Reading a nanobody's interface with a PqqD family chaperone

The nanobody covers a surface where strands of the target run alongside helices, offering backbone for hydrogen bonding next to a largely hydrophobic patch. The target is a lasso peptide biosynthesis PqqD family chaperone from Streptomyces. Every structure and outcome here is computed, and none has been confirmed by experiment.

Target: MPLSVSLAPDITSTRTPGGMILLNTRTGRYWQLNETGALILEHLLAGGSCTSAVAELRIRHPEAADRVEADTKALLSSLKSAKLVTS

Starting nanobody: QVQLQESGGGLVQAGGSLRLSCAASGTLSNIISMGWYRQAPGKERELVASISSGGSTNYADSVKGRFTISRDNAKNTVYLQMNSLKPEDTAVYYCAVHKWINRRVGFIEIYWGQGTQVTVSS

Predicted structure:
């Protein structure tokens, strides 16, 4: 079973045209993801794995298929480092 | 962390000029752009002007020809020269910095100043 991913305490997400905004409601800190990052995070928050997120993105963006796995792992690592998600 | 300090706001008569300053401090690597947004009561915050790290500028249509954004890289400071001010320019003006957290995956942090009030009387 892959580990589940959740938003960290005090973090909210809001879908925007072409991406997503993450807000820490306690501190007012503010982050932005592009459309690909938003799709990855939504997939993981719905209970998906890195592997299944990669598979979905390859279908949506065949032109970028070569780098999707690396980009997904890099995004998840960056979100964890910024303390925006827990798993 | 990036800290932003705005200054230069105030009360001015229509047709007058003001110059806003925003000094940035803290960890200033990987800045994409610096700029100014404004928010009038009951309205959404809107972009006024921005300047990229490469020097490209962008302006809202409502301020083109009247406002000029510039940057002093040595001081990590951005300026907004506001000429021919109108009562419609009345708002709280916020400095903003957009910074890459991870450029490869399009992950950005946005830092805001506390805002400075600009009031244009007729």
């Amino acid at each position: 079973m892959p580990l589940s991913v959740s938003l960290a305490p005090d973090i909210t997400s809001t879908r925007t045209p072409g991406g997503m905004i993450l807000l820490n409601t306690r501190t007012g800190r503010y982050w932005q993801l592009n459309e690909t990052g938003a799709l990855i995070l939504e997939h993981l928050l719905a209970g998906g794995s890195c592997t299944s997120a990669v598979a979905e993105l390859r279908i949506r963006h065949p032109e970028a298929a070569d780098r999707v796995e690396a980009d997904t792992k890099a995004l998840l690592s960056s979100l964890k480092s910024a303390k925006l998600v827990t798993s | 962390q990036v800290q932003l300090q705005e200054s230069g706001g105030g009360l001015v008569q229509a047709g007058g000029s003001l110059r806003l300053s925003c000094a940035a401090s803290g960890t200033l690597s990987n800045i994409i752009s610096m700029g100014w947004y404004r928010q009038a009561p009951g309205k959404e915050r809107e972009l006024v002007a921005s300047i990229s790290s490469g020097g490209s500028t962008n302006y809202a249509d409502s301020v083109k020809g009247r406002f000029t954004i510039s940057r002093d890289n040595a001081k990590n400071t951005v300026y907004l020269q506001m000429n021919s001010l109108k009562p419609e320019d009345t708002a709280v003006y916020y400095c903003a910095v957009h910074k890459w957290i991870n450029r490869r995956v399009g992950f950005i942090e946005i830092y805001w100043g506390q805002g400075t009030q600009v009031t244009v009387s007729s």

Numbering is sequential along each chain, and all changes are in the nanobody. Its CDR3 loop forms the starting interface. F107 lies among target W31, L33, S78, L79, A82 and L84, while I108 and I110 pair backbones with target Q32 and Y30. R104 and E109 form salt bridges with target D71 and R29. The starting design is our first running best.

1. Does F107W + I110G + Y111W improve binding? Prediction: no, it makes binding far worse. The model cannot place this candidate confidently, so its contacts are unknown. Tryptophan may crowd the patch F107 occupies, and glycine may loosen the strand paired with target Y30.

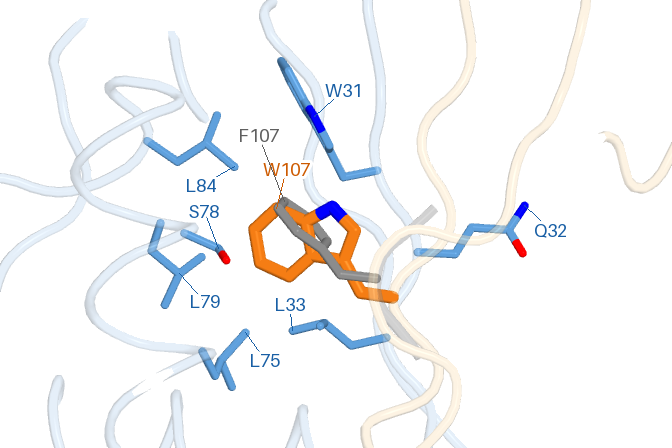
F107W near target W31, L33 and L79, with the old side chain gray, the new one orange and target residues blue. Throughout, dashed lines are the polar contacts of just the one model drawn; the discussion ignores those that don't recur across predictions.

2. If we make V105T + F107L, do we lose affinity? Prediction: yes, it falls sharply, and no reliable pose emerges. V105, against target D71 and L75, becomes more polar, while position 107 loses its aromatic ring. This candidate cannot separate the two effects.

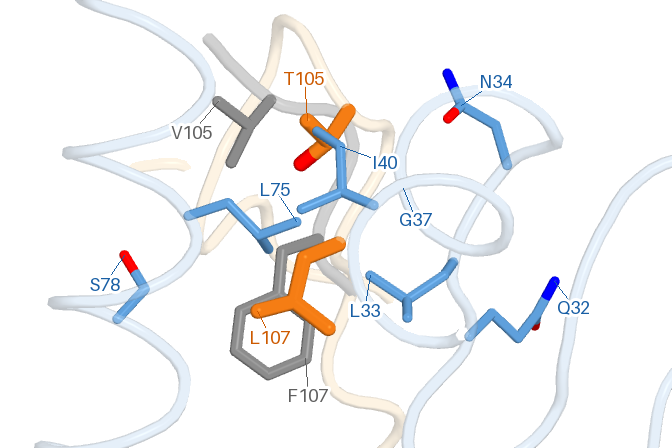
V105T + F107L beside target L33, N34 and L75.

3. Before I32K + H98S + V105T goes on the order sheet, does it hurt binding? Prediction: no, it helps, and becomes the running best. T105 keeps target L75, adds G37 and pairs backbones with N34. R104 also bonds to target N34, though it nears the like-charged R67, and N102 loses its hydrogen bond to target S78. Positions 32 (CDR1) and 98 (CDR3) make no lasting contact before or after. The bonds to N34 may explain the gain, but no change is isolated.

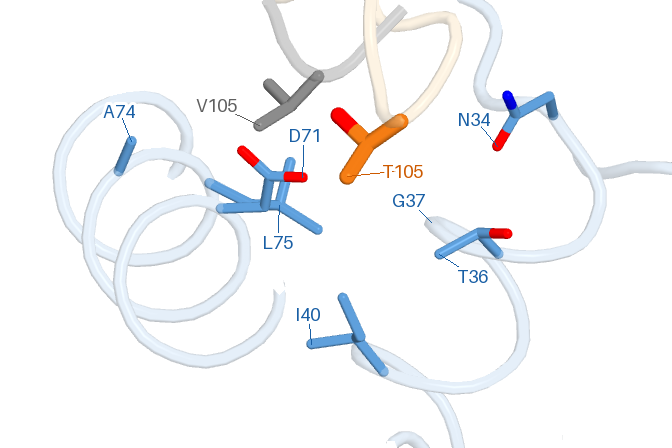
V105T beside target N34, G37 and L75.

4. How does N102A + G106T + F107R fare against the running best? Prediction: far worse, with no dependable placement. N102 and G106 only graze the target, so the likelier cause is arginine bringing charge among the target leucines that surround F107.

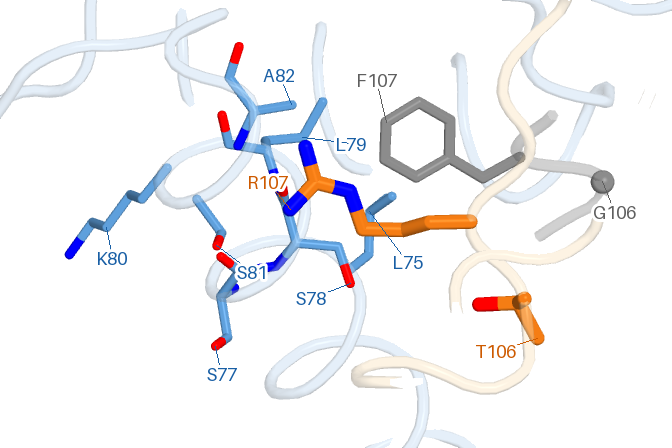
G106T + F107R laid onto the earlier design's pose, near target L75, S78 and L79.

5. Does F107Y + I110G strengthen binding? Prediction: no, it weakens it. Y107 keeps target W31, L33, S78 and L79 but loses L75 and L84, perhaps because its hydroxyl suits the patch poorly. G110 retains the backbone bond to target Y30 but lacks isoleucine's contacts with Y30 and Q32. Y111 newly meets target R29, apparently without compensating.

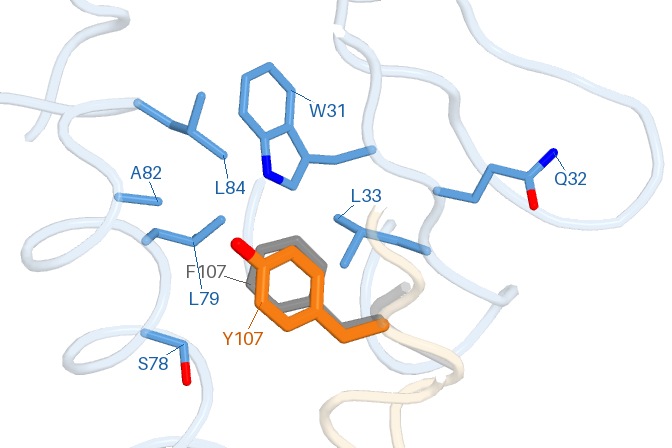
F107Y among target W31, L33, L79 and L84.

6. Do we give up affinity with R104H + I108A? Prediction: no, we gain it, and both changes are carried forward. H104 only brushes target D71, losing the salt bridge but also the possible repulsion from R67. A108 keeps the backbone bond to target Q32 while shedding side-chain contact, and S98 now hydrogen-bonds to that glutamine. The pairing with target N34 shifts from T105 to G106. Evidently the salt bridge is dispensable here.

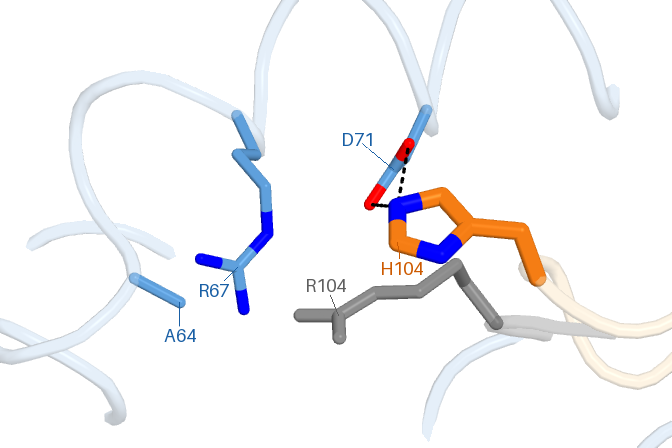
R104H near target R67 and D71.

7. Before we order N102S + F107Y + I110A, does it harm binding? Prediction: yes, severely, leaving the pose uncertain. N102 hardly reaches target A74, so it has little to lose. Again a hydroxyl at 107 accompanies the trimming of I110, which rests on target Y30 and Q32, and either could be responsible.

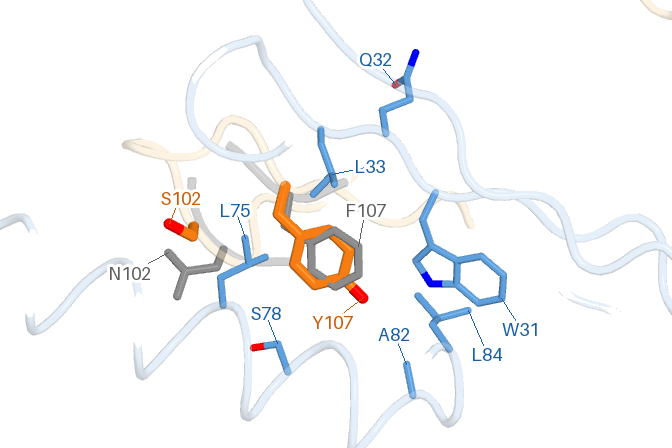
N102S + F107Y near target W31, L75 and S78.

8. How does I101R + T105F + A108L compare with the running best? Prediction: it fares far worse. Yet R101 gains a hydrogen bond to target S81, and L108 adds contact with target Q32. F105 pairs with target N34 and reaches beyond D71 and L75 to residues including T36, I40 and L57. S98 loses its bond to target Q32, and G106 its bond to N34, but the contacts do not explain so large a drop.

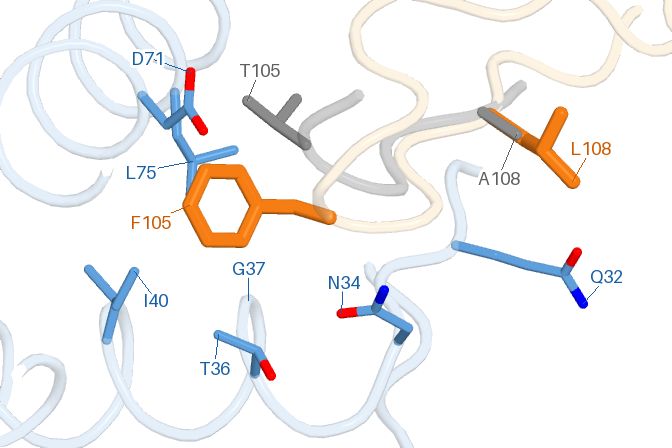
T105F + A108L beside target Q32, N34, I40 and L75.

9. Does H104K + T105N + F107W improve binding? Prediction: no, binding is much worse, and no convincing complex forms. Lysine could restore repulsion from target R67, asparagine is a polar partner for target L75, and tryptophan enlarges the central ring. Their shares cannot be separated.

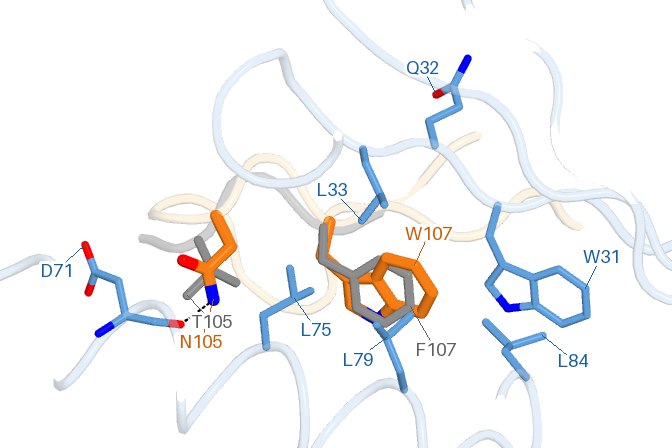
T105N + F107W near target W31, D71 and L75.

10. If we make S29D + W100Y + N102L, do we lose affinity? Prediction: no, we gain it, and this becomes the running best. Where N102 grazes target A74, L102 settles against A74, L75 and S78. H104 gains contact with target R67 and a bond to N34, and T105 takes back the N34 pairing from G106. Positions 29 (CDR1) and 100 (CDR3) have no stable contact either way. Leucine covering the helix is the plausible source of the gain, though it is not tested alone.

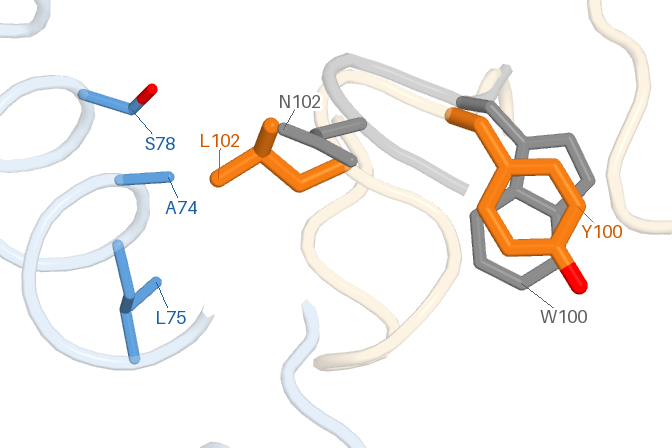
W100Y + N102L, with target A74, L75 and S78.

11. Before L102E + F107W + A108G is ordered, does it hurt binding? Prediction: yes, binding suffers. W107 keeps phenylalanine's partners and adds target A82, so tryptophan can fit. G108 keeps its backbone bond to target Q32, although nanobody K32 loses a hydrogen bond to that residue. E102 abandons leucine's helix contacts and sits near the negative target D71, a likely penalty.

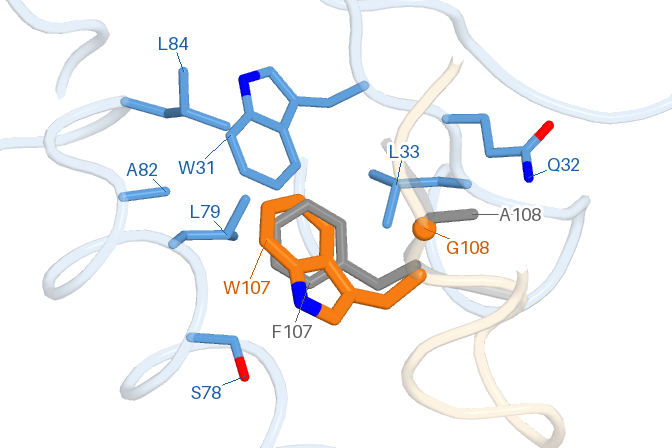
F107W + A108G near target W31, Q32 and A82.

12. How does L102N + F107L fare beside the running best? Prediction: worse. N102 only skims target S78, and L107 holds most of the patch but misses target L75. H104 loses target N34 and R67, and nanobody K32 loses target Q32. Both changes uncover L75, suggesting that burying it matters.

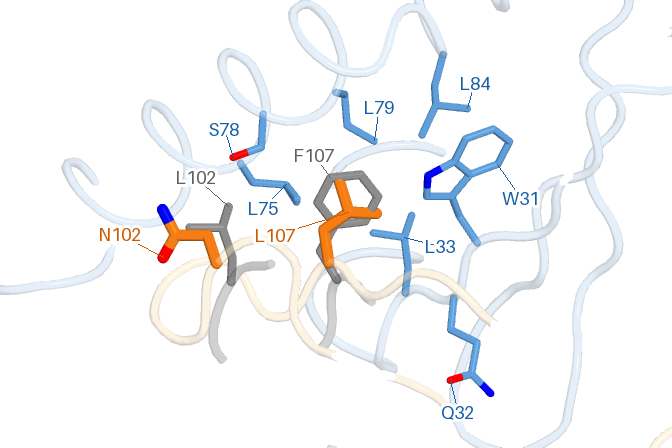
L102N + F107L near target L33, L75 and S78.

13. Does T105D + A108M + E109Y tighten binding? Prediction: no, it is far weaker, with no trustworthy pose. Aspartate puts negative charge by target L75 and near D71, while tyrosine forfeits the salt bridge from E109 to target R29. Either might be costly, and the effect of methionine beside target Q32 is unknown.

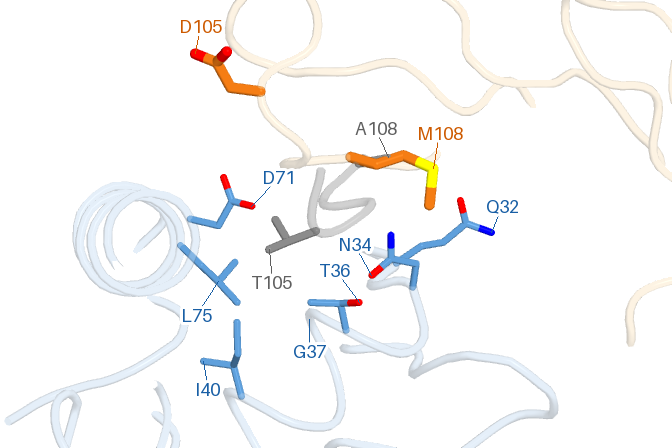
T105D + A108M laid onto the earlier design's pose, near target Q32, D71 and L75.

14. Does S98G + F107M cost us affinity? Prediction: yes, affinity falls. G98 has no hydroxyl to bond with target Q32. M107 keeps target L33, L75, S78 and L79 but loses W31 and L84, suggesting that a flexible chain spans the patch less well than a flat ring.

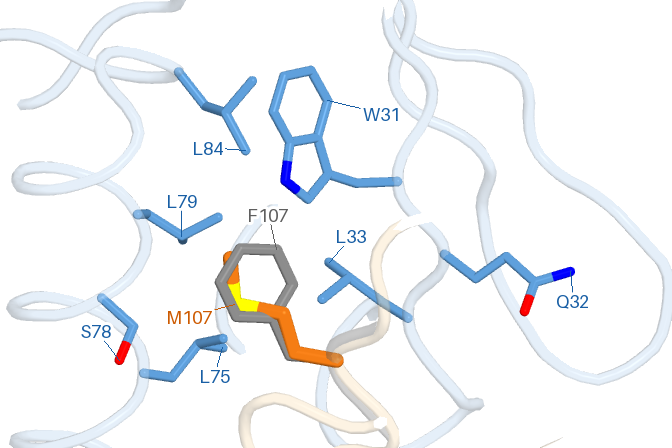
F107M among target W31, L33, L75 and L84.

15. Before F107N + I110D joins the order sheet, does it damage binding? Prediction: yes, badly, and the model finds no secure placement. Both changes put polar groups where hydrophobic ones lie, at the target's leucine patch and against its Y30. Burying them would probably cost favorable interactions with water.

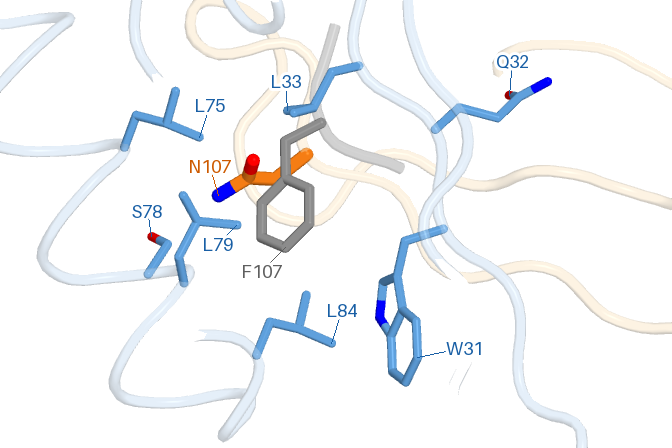
F107N laid onto the earlier design's pose, near target W31, L33 and L79.

16. How does S98V + I101G + F107V measure up to the running best? Prediction: far worse, with the pose unresolved. V98 cannot make serine's hydrogen bond to target Q32, and G101 gives up only light contact with target W31 and S78. V107 is hydrophobic but probably too short to fill the patch.

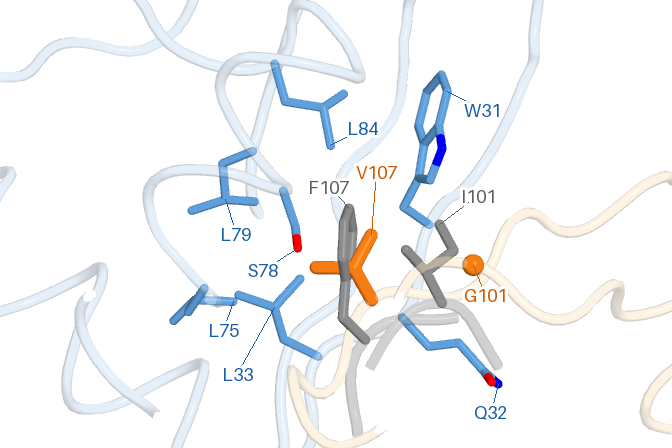
I101G + F107V near target W31, L75 and L79.

17. Does S98N + L102E + T105I improve binding? Prediction: no, it makes binding far worse. N98 preserves the bond to target Q32, but E102 only grazes target S78. I105 touches target D71 and L75 yet loses G37 and the N34 pairing, and H104 loses its bonds to target N34 and D71. Uncovering the helix and losing those bonds plausibly add up.

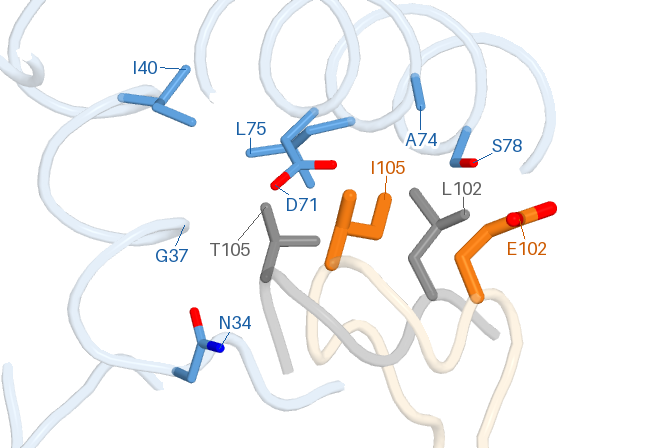
L102E + T105I beside target N34, D71 and L75.

The overall best is candidate 10, carrying S29D + I32K + H98S + W100Y + N102L + R104H + V105T + I108A. It is predicted to bind far better than the start, with a confidently modelled interface.

Final nanobody: QVQLQESGGGLVQAGGSLRLSCAASGTLDNIKSMGWYRQAPGKERELVASISSGGSTNYADSVKGRFTISRDNAKNTVYLQMNSLKPEDTAVYYCAVSKYILRHTGFAEIYWGQGTQVTVSS

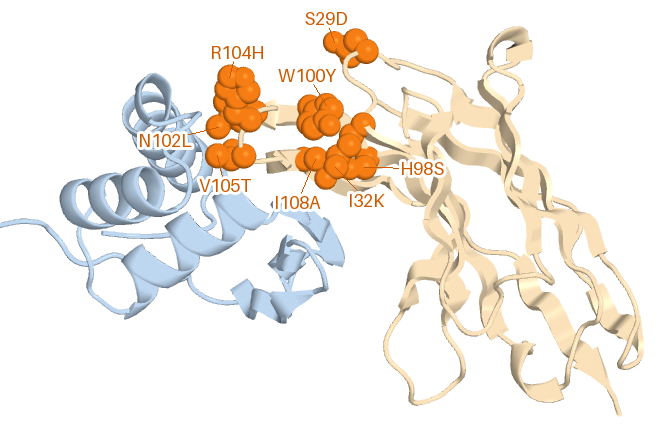
The whole final complex, target pale blue and nanobody pale orange, with side chains that differ from the start as orange spheres.

What does this target want? The predictions favor phenylalanine at nanobody position 107, spanning target W31, L33, L75, L79 and L84. Every candidate replacing it loses, though always with other changes present. They favor leucine at 102 over the target's helix, and histidine at 104 and threonine at 105, both bonded to target N34.

Along the target's strand, they favor backbone pairing from 108 and 110, with alanine sufficient at 108 and isoleucine retained at 110 against target Y30. E109 supplies the salt bridge to target R29, S98 and K32 hydrogen-bond to target Q32, and framework W112 rests on target Y30.

They disfavor polar or small residues at 107 and 110, acidic residues at 102 or 105 near target D71, and bulk at 105, even when it adds contacts. Because changes come in groups, each of these preferences remains an inference.